Mutations in a minibinder against a Streptomyces winged helix-turn-helix transcriptional regulator

Target sequence: MTPPPPRIAGADEAAGPESTPPVGCGPPAHRTPPHQGRRTATPLAARPTPVPLTADADLIAAFEVLGRKWTGIILHALATRPARYGELGTAIERISTKMLADRLRELVEAGPVTHDHPLPPGPATYTLTDDGRALLPALEQIRSWSQHRTTSSR

Starting binder, 65 residues: NMTKEEIIEEAKKLFEKYHKEYKSGEEIDKDLARIMDYLEDQGAENLFELFDELQDLFYEFLAKQ

This is the structural model for those sequences.
Amino acid sequence: MTPPPPRIAGADEAAGPESTPPVGCGPPAHRTPPHQGRRTATPLAARPTPVPLTADADLIAAFEVLGRKWTGIILHALATRPARYGELGTAIERISTKMLADRLRELVEAGPVTHDHPLPPGPATYTLTDDGRALLPALEQIRSWSQHRTTSSR
Amino acid sequence: NMTKEEIIEEAKKLFEKYHKEYKSGEEIDKDLARIMDYLEDQGAENLFELFDELQDLFYEFLAKQ
């Protein structure tokens, strides 16, 4: 388990603006002098070195699978039940036949999906493997995040 | 634009012309995908709705060979 990254302390730049306290007067027009208030130069005594940024190797690997268009949508659709190619294509608006075929092939090769053919060979369905099913809680969190972003009051 | 009946008839001609001995369902599905690409290039539309039917027909055709 990776601990969360530390908070970045961003407040070391303590250069303050020139301060003139506001007064609660009514709204007379400003007779503002020119805006060249230069703040007093403050020595940069010690600025902390920023915490290095890193890219998480496990997330890089995960998004090599999930980062292609339609991939998460296909996986989530298969959570309902196994499905044939035509059923998936009908359910997923705007996917082309070639795009669906390519994504399914990639998912089968990567492991989250299997294309089960009975013996003797016959038409089969696409099914989530245990590996693919293990991803569903993460997809649900993404769906929930998206839902909350778009369901604001009007 | 091809009708559903025209798409099915053309597909059957392609099954006759291009089938081979297959060792796996994966090989069968690859060739079906190539046949579907050809039909799309010829103006077939709504192929998602027909794909599962054409797949069933192709497997039935192969079972009779």

The site on the regulator has two parts. One is a largely helical patch formed by Tyr85, Gly86, Glu87, Gly89, Thr90, Ile95, Ser96, Thr97 and Leu100, with Arg84 at its edge. The other comprises His115, on a strand, and a loop bearing His117, Pro121, Gly122, Pro123 and Ala124. Helix 3 of the starting binder spans both parts, while Gly25 and Asp29 of its helix 2 hydrogen-bond to target His117. All structures and binding outcomes described here are computed predictions, not measurements. Each round mutates the incumbent, the best design up to that point.

Round 1. F51H replaces a helix 3 phenylalanine that rests against target Tyr85. Predicted affinity rises, and the variant becomes the incumbent. His51 keeps the Tyr85 contact, binder Leu47 and Phe48 gain contacts with target Thr97 and Gly86 respectively, and binder Asp52 no longer lies near the like charge of target Glu87. The smaller, more polar ring may let the helix settle more favorably.

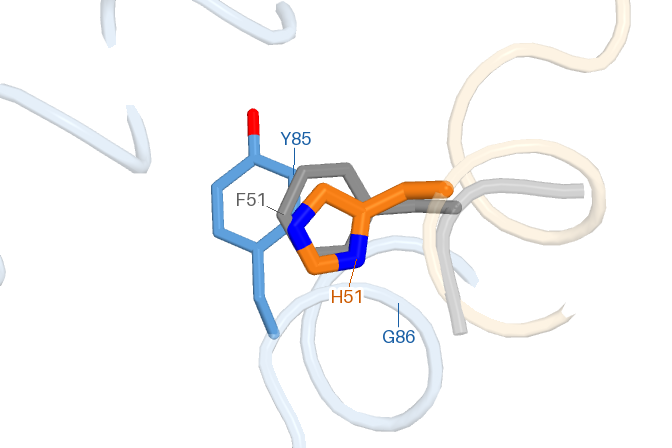
F51H beside target Tyr85 and Gly86, with the old side chain in gray, the new one in orange and target residues in blue. Dashes in these pictures mark polar contacts in a single prediction; only those that persist from model to model count as bonds in the text.

Round 2. Q55E+D56P alters two neighbors on helix 3: Gln55, which hydrogen-bonds to target Arg84 and touches Pro123, and Asp56, which forms a salt bridge with the same arginine. Predicted affinity falls sharply. No reliable pose emerges for the variant. Proline removes a carboxylate and probably distorts the helix, although this round alone cannot separate the two mutations.

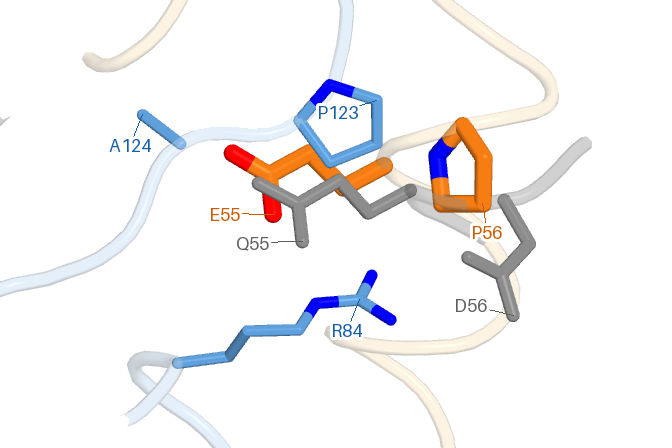
Q55E+D56P with target Arg84, Pro123 and Ala124.

Round 3. D29E lengthens the helix 2 aspartate that hydrogen-bonds to target His117. Predicted affinity is essentially unchanged, so the incumbent stays. Glu29 trades the hydrogen bond for packing against target His115, His117 and Ala124, and binder Leu62 reaches target Pro121. The gains and the loss appear to cancel.

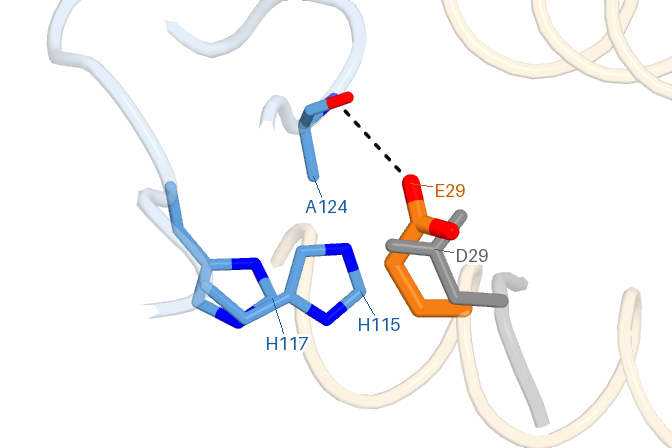
D29E with target His115, His117 and Ala124.

Round 4. D56W puts tryptophan in place of the helix 3 aspartate paired with target Arg84. The result is a steep fall in predicted affinity, and the binder cannot be placed with confidence. Together with round 2, this suggests that the salt bridge matters, though the bulk of the indole may add its own penalty.

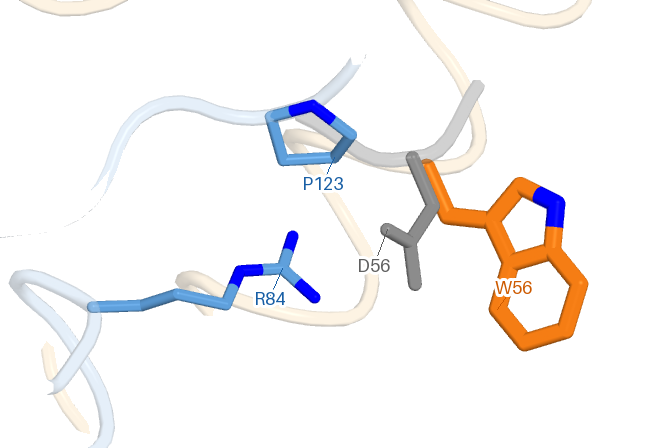
D56W laid onto the earlier design's pose, with target Arg84 and Pro123.

Round 5. D29N converts the aspartate bonded to target His117 into its neutral amide. Predicted affinity falls. The pose shifts, Asn29 only grazes target His117 and Ala124, and binder Gln55 and Tyr59 both lose contact with target Pro123. Since glutamate is tolerated here, the negative charge seems to matter more than side-chain length.

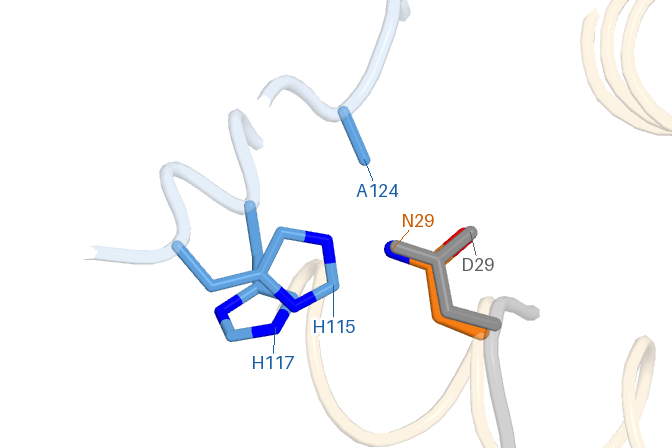
D29N with target His115, His117 and Ala124.

Round 6. E40P substitutes proline for a helix 2 glutamate that hydrogen-bonds to target Thr97 in the incumbent. A fall in predicted affinity follows. Pro40 makes no lasting contact with the target. The lost bond may be responsible, as may strain from a residue that has no backbone NH to donate within the helix.

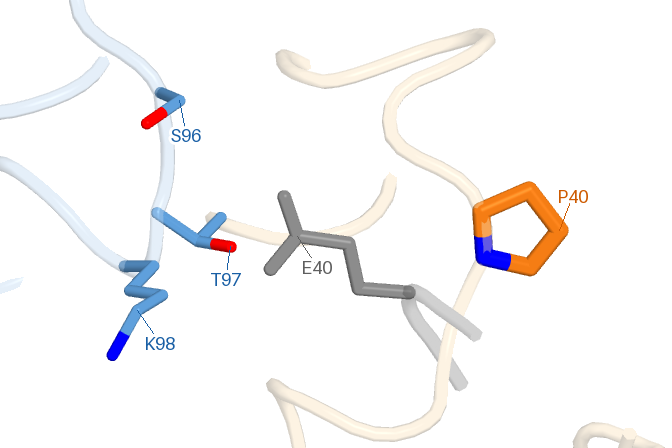
E40P with target Ser96, Thr97 and Lys98.

Round 7. Q55E, now on its own, changes the glutamine that hydrogen-bonds to target Arg84 and lies against Pro123. Predicted affinity rises, making F51H+Q55E the incumbent. Glu55 forms a salt bridge with Arg84 and retains the Pro123 contact, so the gain probably comes from adding a complementary charge with little change in shape. This also points to D56P as the damaging mutation in round 2.

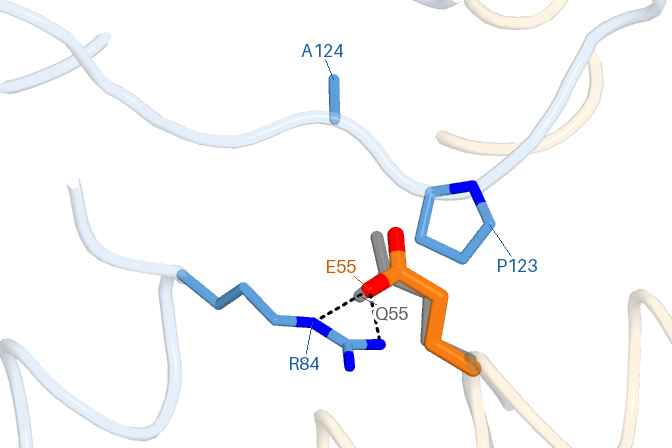
Q55E with target Arg84, Pro123 and Ala124.

Round 8. F48D+Y59F changes two aromatic residues of helix 3. Phe48 nestles among target Tyr85, Gly89, Ile95, Ser96, Thr97 and Leu100. Tyr59 lies along target Pro121, Gly122 and Pro123, and in this incumbent hydrogen-bonds to His117 and the Gly122 backbone. Predicted affinity falls steeply, and no dependable pose remains. Placing a charge in the partly nonpolar pocket around position 48 is a likely cause, but the loss of the tyrosine hydroxyl may contribute.

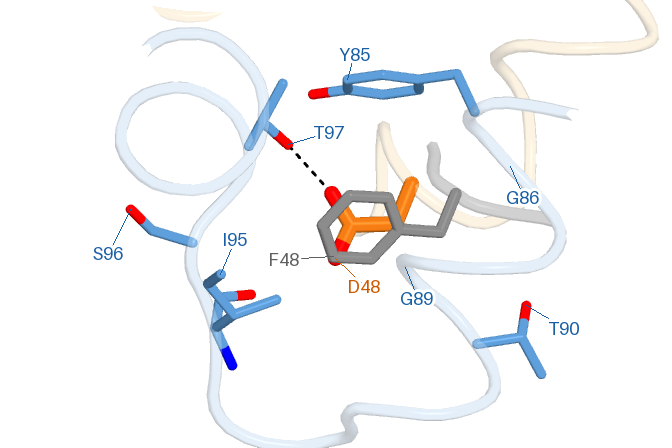
F48D with target Tyr85, Gly89, Ile95, Thr97 and their neighbors.

Round 9. H51Y+Y59N replaces the histidine touching target Tyr85 and the tyrosine that links target His117 with the Pro121 to Pro123 stretch. Predicted affinity falls by a wide margin. Tyr51 still meets Tyr85, and Asn59 keeps Pro121 and the Gly122 backbone bond but loses His117 and Pro123. A new hydrogen bond from binder Asp29 to target His115 does not compensate. Reduced coverage of the loop and a larger ring at position 51 could each play a part.

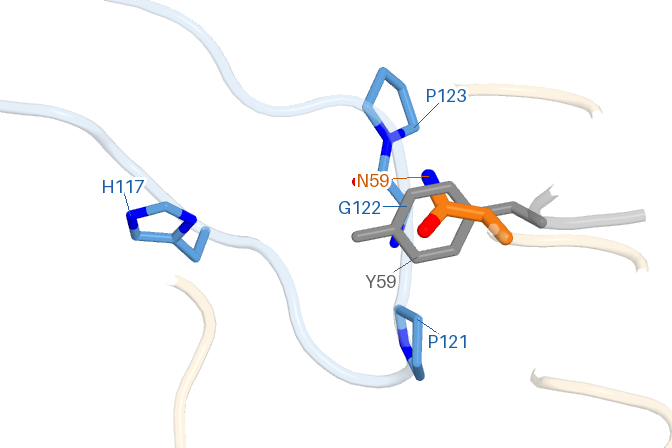
Y59N with target His117, Pro121, Gly122 and Pro123.

Round 10. L47P mutates a leucine early in helix 3 that has no stable target contact in the current incumbent. Predicted affinity falls, even though Pro47 sits against target Thr97. The contacts do not explain this result; altered packing or backbone geometry within the binder is one possibility.

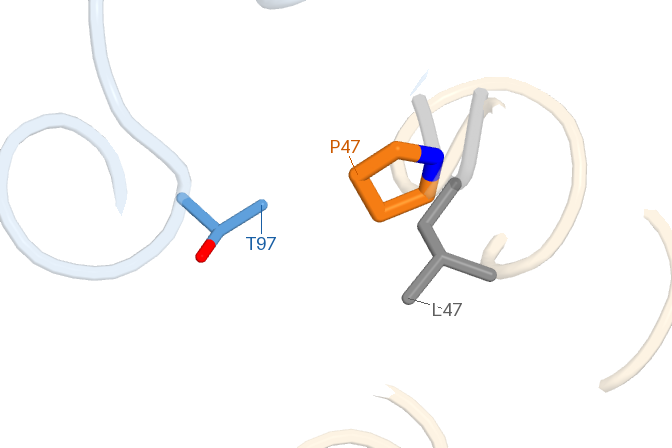
L47P with target Thr97.

Round 11. Y59F removes only the hydroxyl from the tyrosine that bonds to target His117 and the Gly122 backbone. Here predicted affinity falls. Phe59 touches His117, Pro121, Gly122 and Pro123 but makes neither hydrogen bond. Because the ring still covers the loop, the polar bonds appear to add something that packing alone cannot supply.

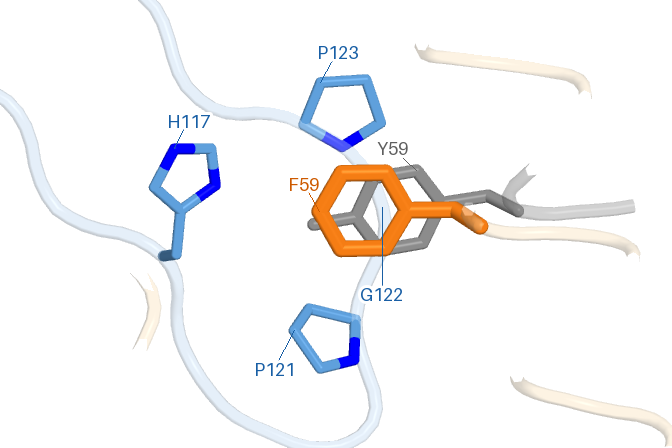
Y59F with target His117, Pro121, Gly122 and Pro123.

Round 12. F48N exchanges the phenylalanine seated among target Tyr85, Gly89, Ile95, Ser96, Thr97 and Leu100 for a small amide. The variant's predicted affinity falls below the incumbent's. Asn48 hydrogen-bonds to Tyr85, Thr97 and the Ile95 backbone, yet its packing shrinks to Gly89 and Thr97. Polar groups must shed water to make such bonds, which may be why they fail to replace a buried ring.

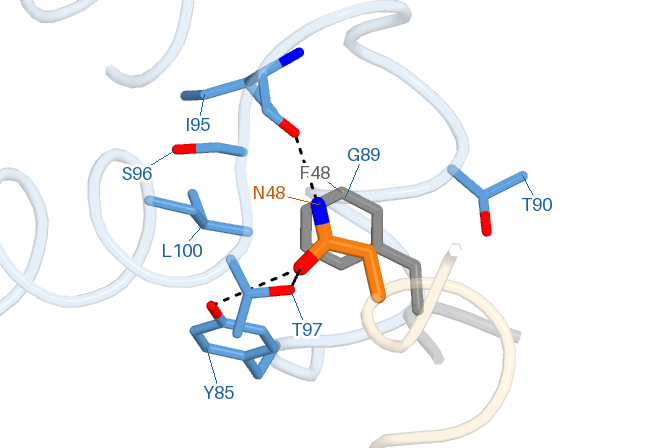
F48N with target Tyr85, Gly89, Ile95, Thr97, Leu100 and their neighbors.

Round 13. F48S replaces the same phenylalanine, in the pocket lined by target Tyr85, Ile95 and Leu100, with serine. This time the fall in predicted affinity is large. Ser48 manages only a contact with target Gly89 and a hydrogen bond to Thr97. The trend from phenylalanine through asparagine to serine suggests that the penalty grows as the pocket empties.

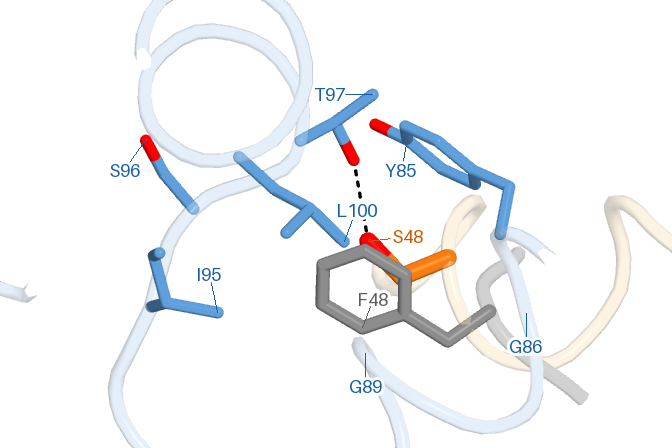
F48S with target Tyr85, Gly89, Ile95, Thr97, Leu100 and their neighbors.

Round 14. D29E+Y59V alters two binder residues that hydrogen-bond to target His117, of which Tyr59 also covers Pro121 to Pro123. Predicted affinity falls. Glu29 bonds to and leans on both His115 and His117 of the target, whereas Val59 reaches only Pro121 and Gly122 and makes no hydrogen bond. D29E alone is neutral in round 3, on an earlier incumbent, so valine is the likelier cause.

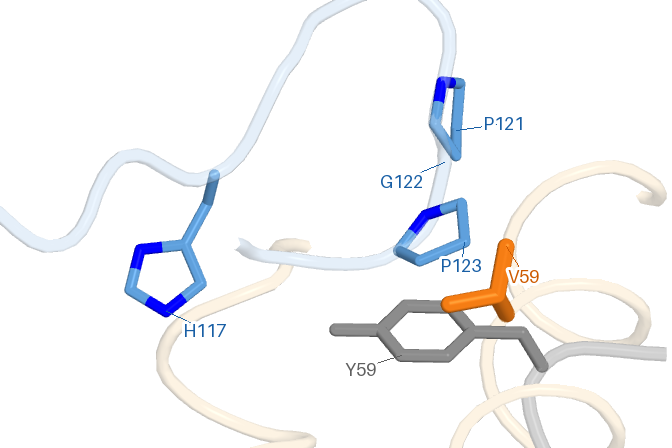
Y59V with target His117, Pro121, Gly122 and Pro123.

Round 15. D41E+E49P changes Asp41 of helix 2, which has no persistent target contact, and Glu49 of helix 3, which just brushes target Thr90. Predicted affinity rises, and both mutations join the incumbent. Glu41 and Pro49 engage the target no more than their predecessors, and binder Asp52 loses its salt bridge with target Arg84, so the contacts do not account for the gain. Proline near a helix start can stiffen the backbone, but neither mutation can be credited alone.

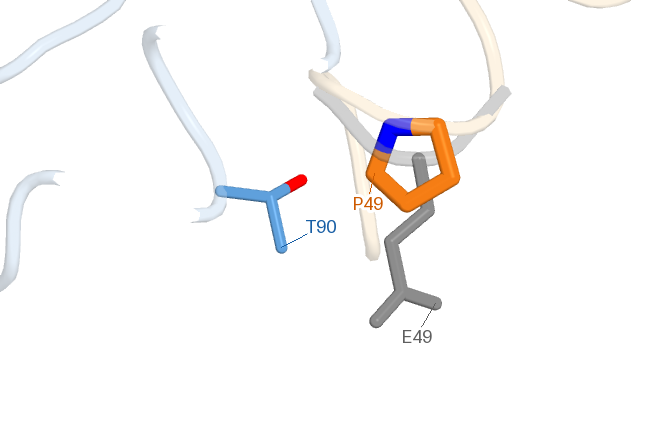
E49P with target Thr90.

Round 16. D37I places a branched, nonpolar side chain on helix 2, where the aspartate makes no consistent contact with the target. Predicted affinity falls, and the incumbent is retained. Ile37 makes only glancing contact with target Pro4. The contacts offer no clear reason, though leaving a hydrophobic group largely exposed could be unfavorable.

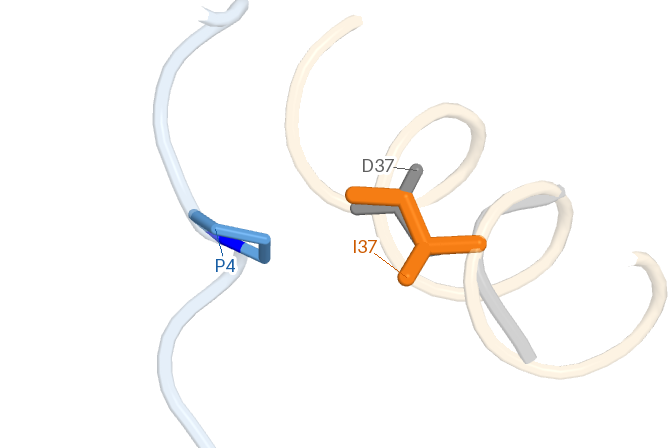
D37I with target Pro4, the old binder laid onto the new pose.

The best design overall is D41E+E49P+F51H+Q55E. Its predicted affinity is far above that of the starting binder, and its interface is modelled with confidence.

Final binder: NMTKEEIIEEAKKLFEKYHKEYKSGEEIDKDLARIMDYLEEQGAENLFPLHDELEDLFYEFLAKQ

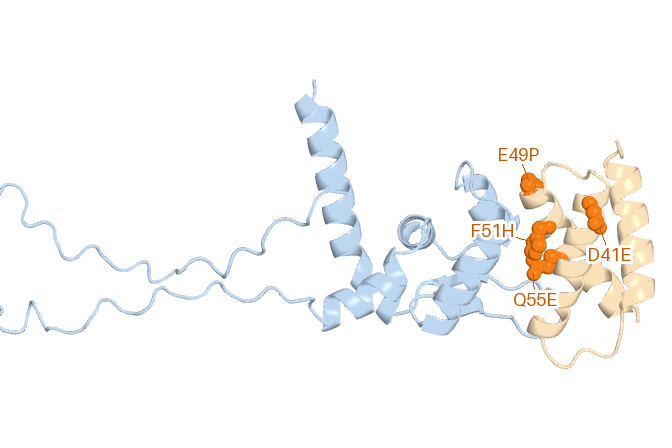
The final complex, with the target in pale blue, the binder in pale orange and the side chains that differ from the start as orange spheres.

The predictions favor a binder whose helix 3 joins the two parts of the site through two aromatic anchors. Position 48 calls for a large nonpolar ring, here phenylalanine, against target Tyr85, Ile95 and Leu100. Position 59 does best with tyrosine, whose ring covers target Pro121 to Pro123 while its hydroxyl bonds to the Gly122 backbone. Between these anchors, acidic side chains at 55 and 56 pair with target Arg84, binder Asp52 hydrogen-bonds to the backbone of target Gly86 and Glu87, and histidine at 51 is preferred to phenylalanine beside target Tyr85. On helix 2, position 29 favors a carboxylate of either length near target His117.

The predictions disfavor small or polar residues at 48, loss of the ring or hydroxyl at 59, removal of the charge at 29 or 56, and isoleucine at 37. Proline depends on its position: it is accepted at 49 alongside D41E, but is best avoided at 40, 47 and 56.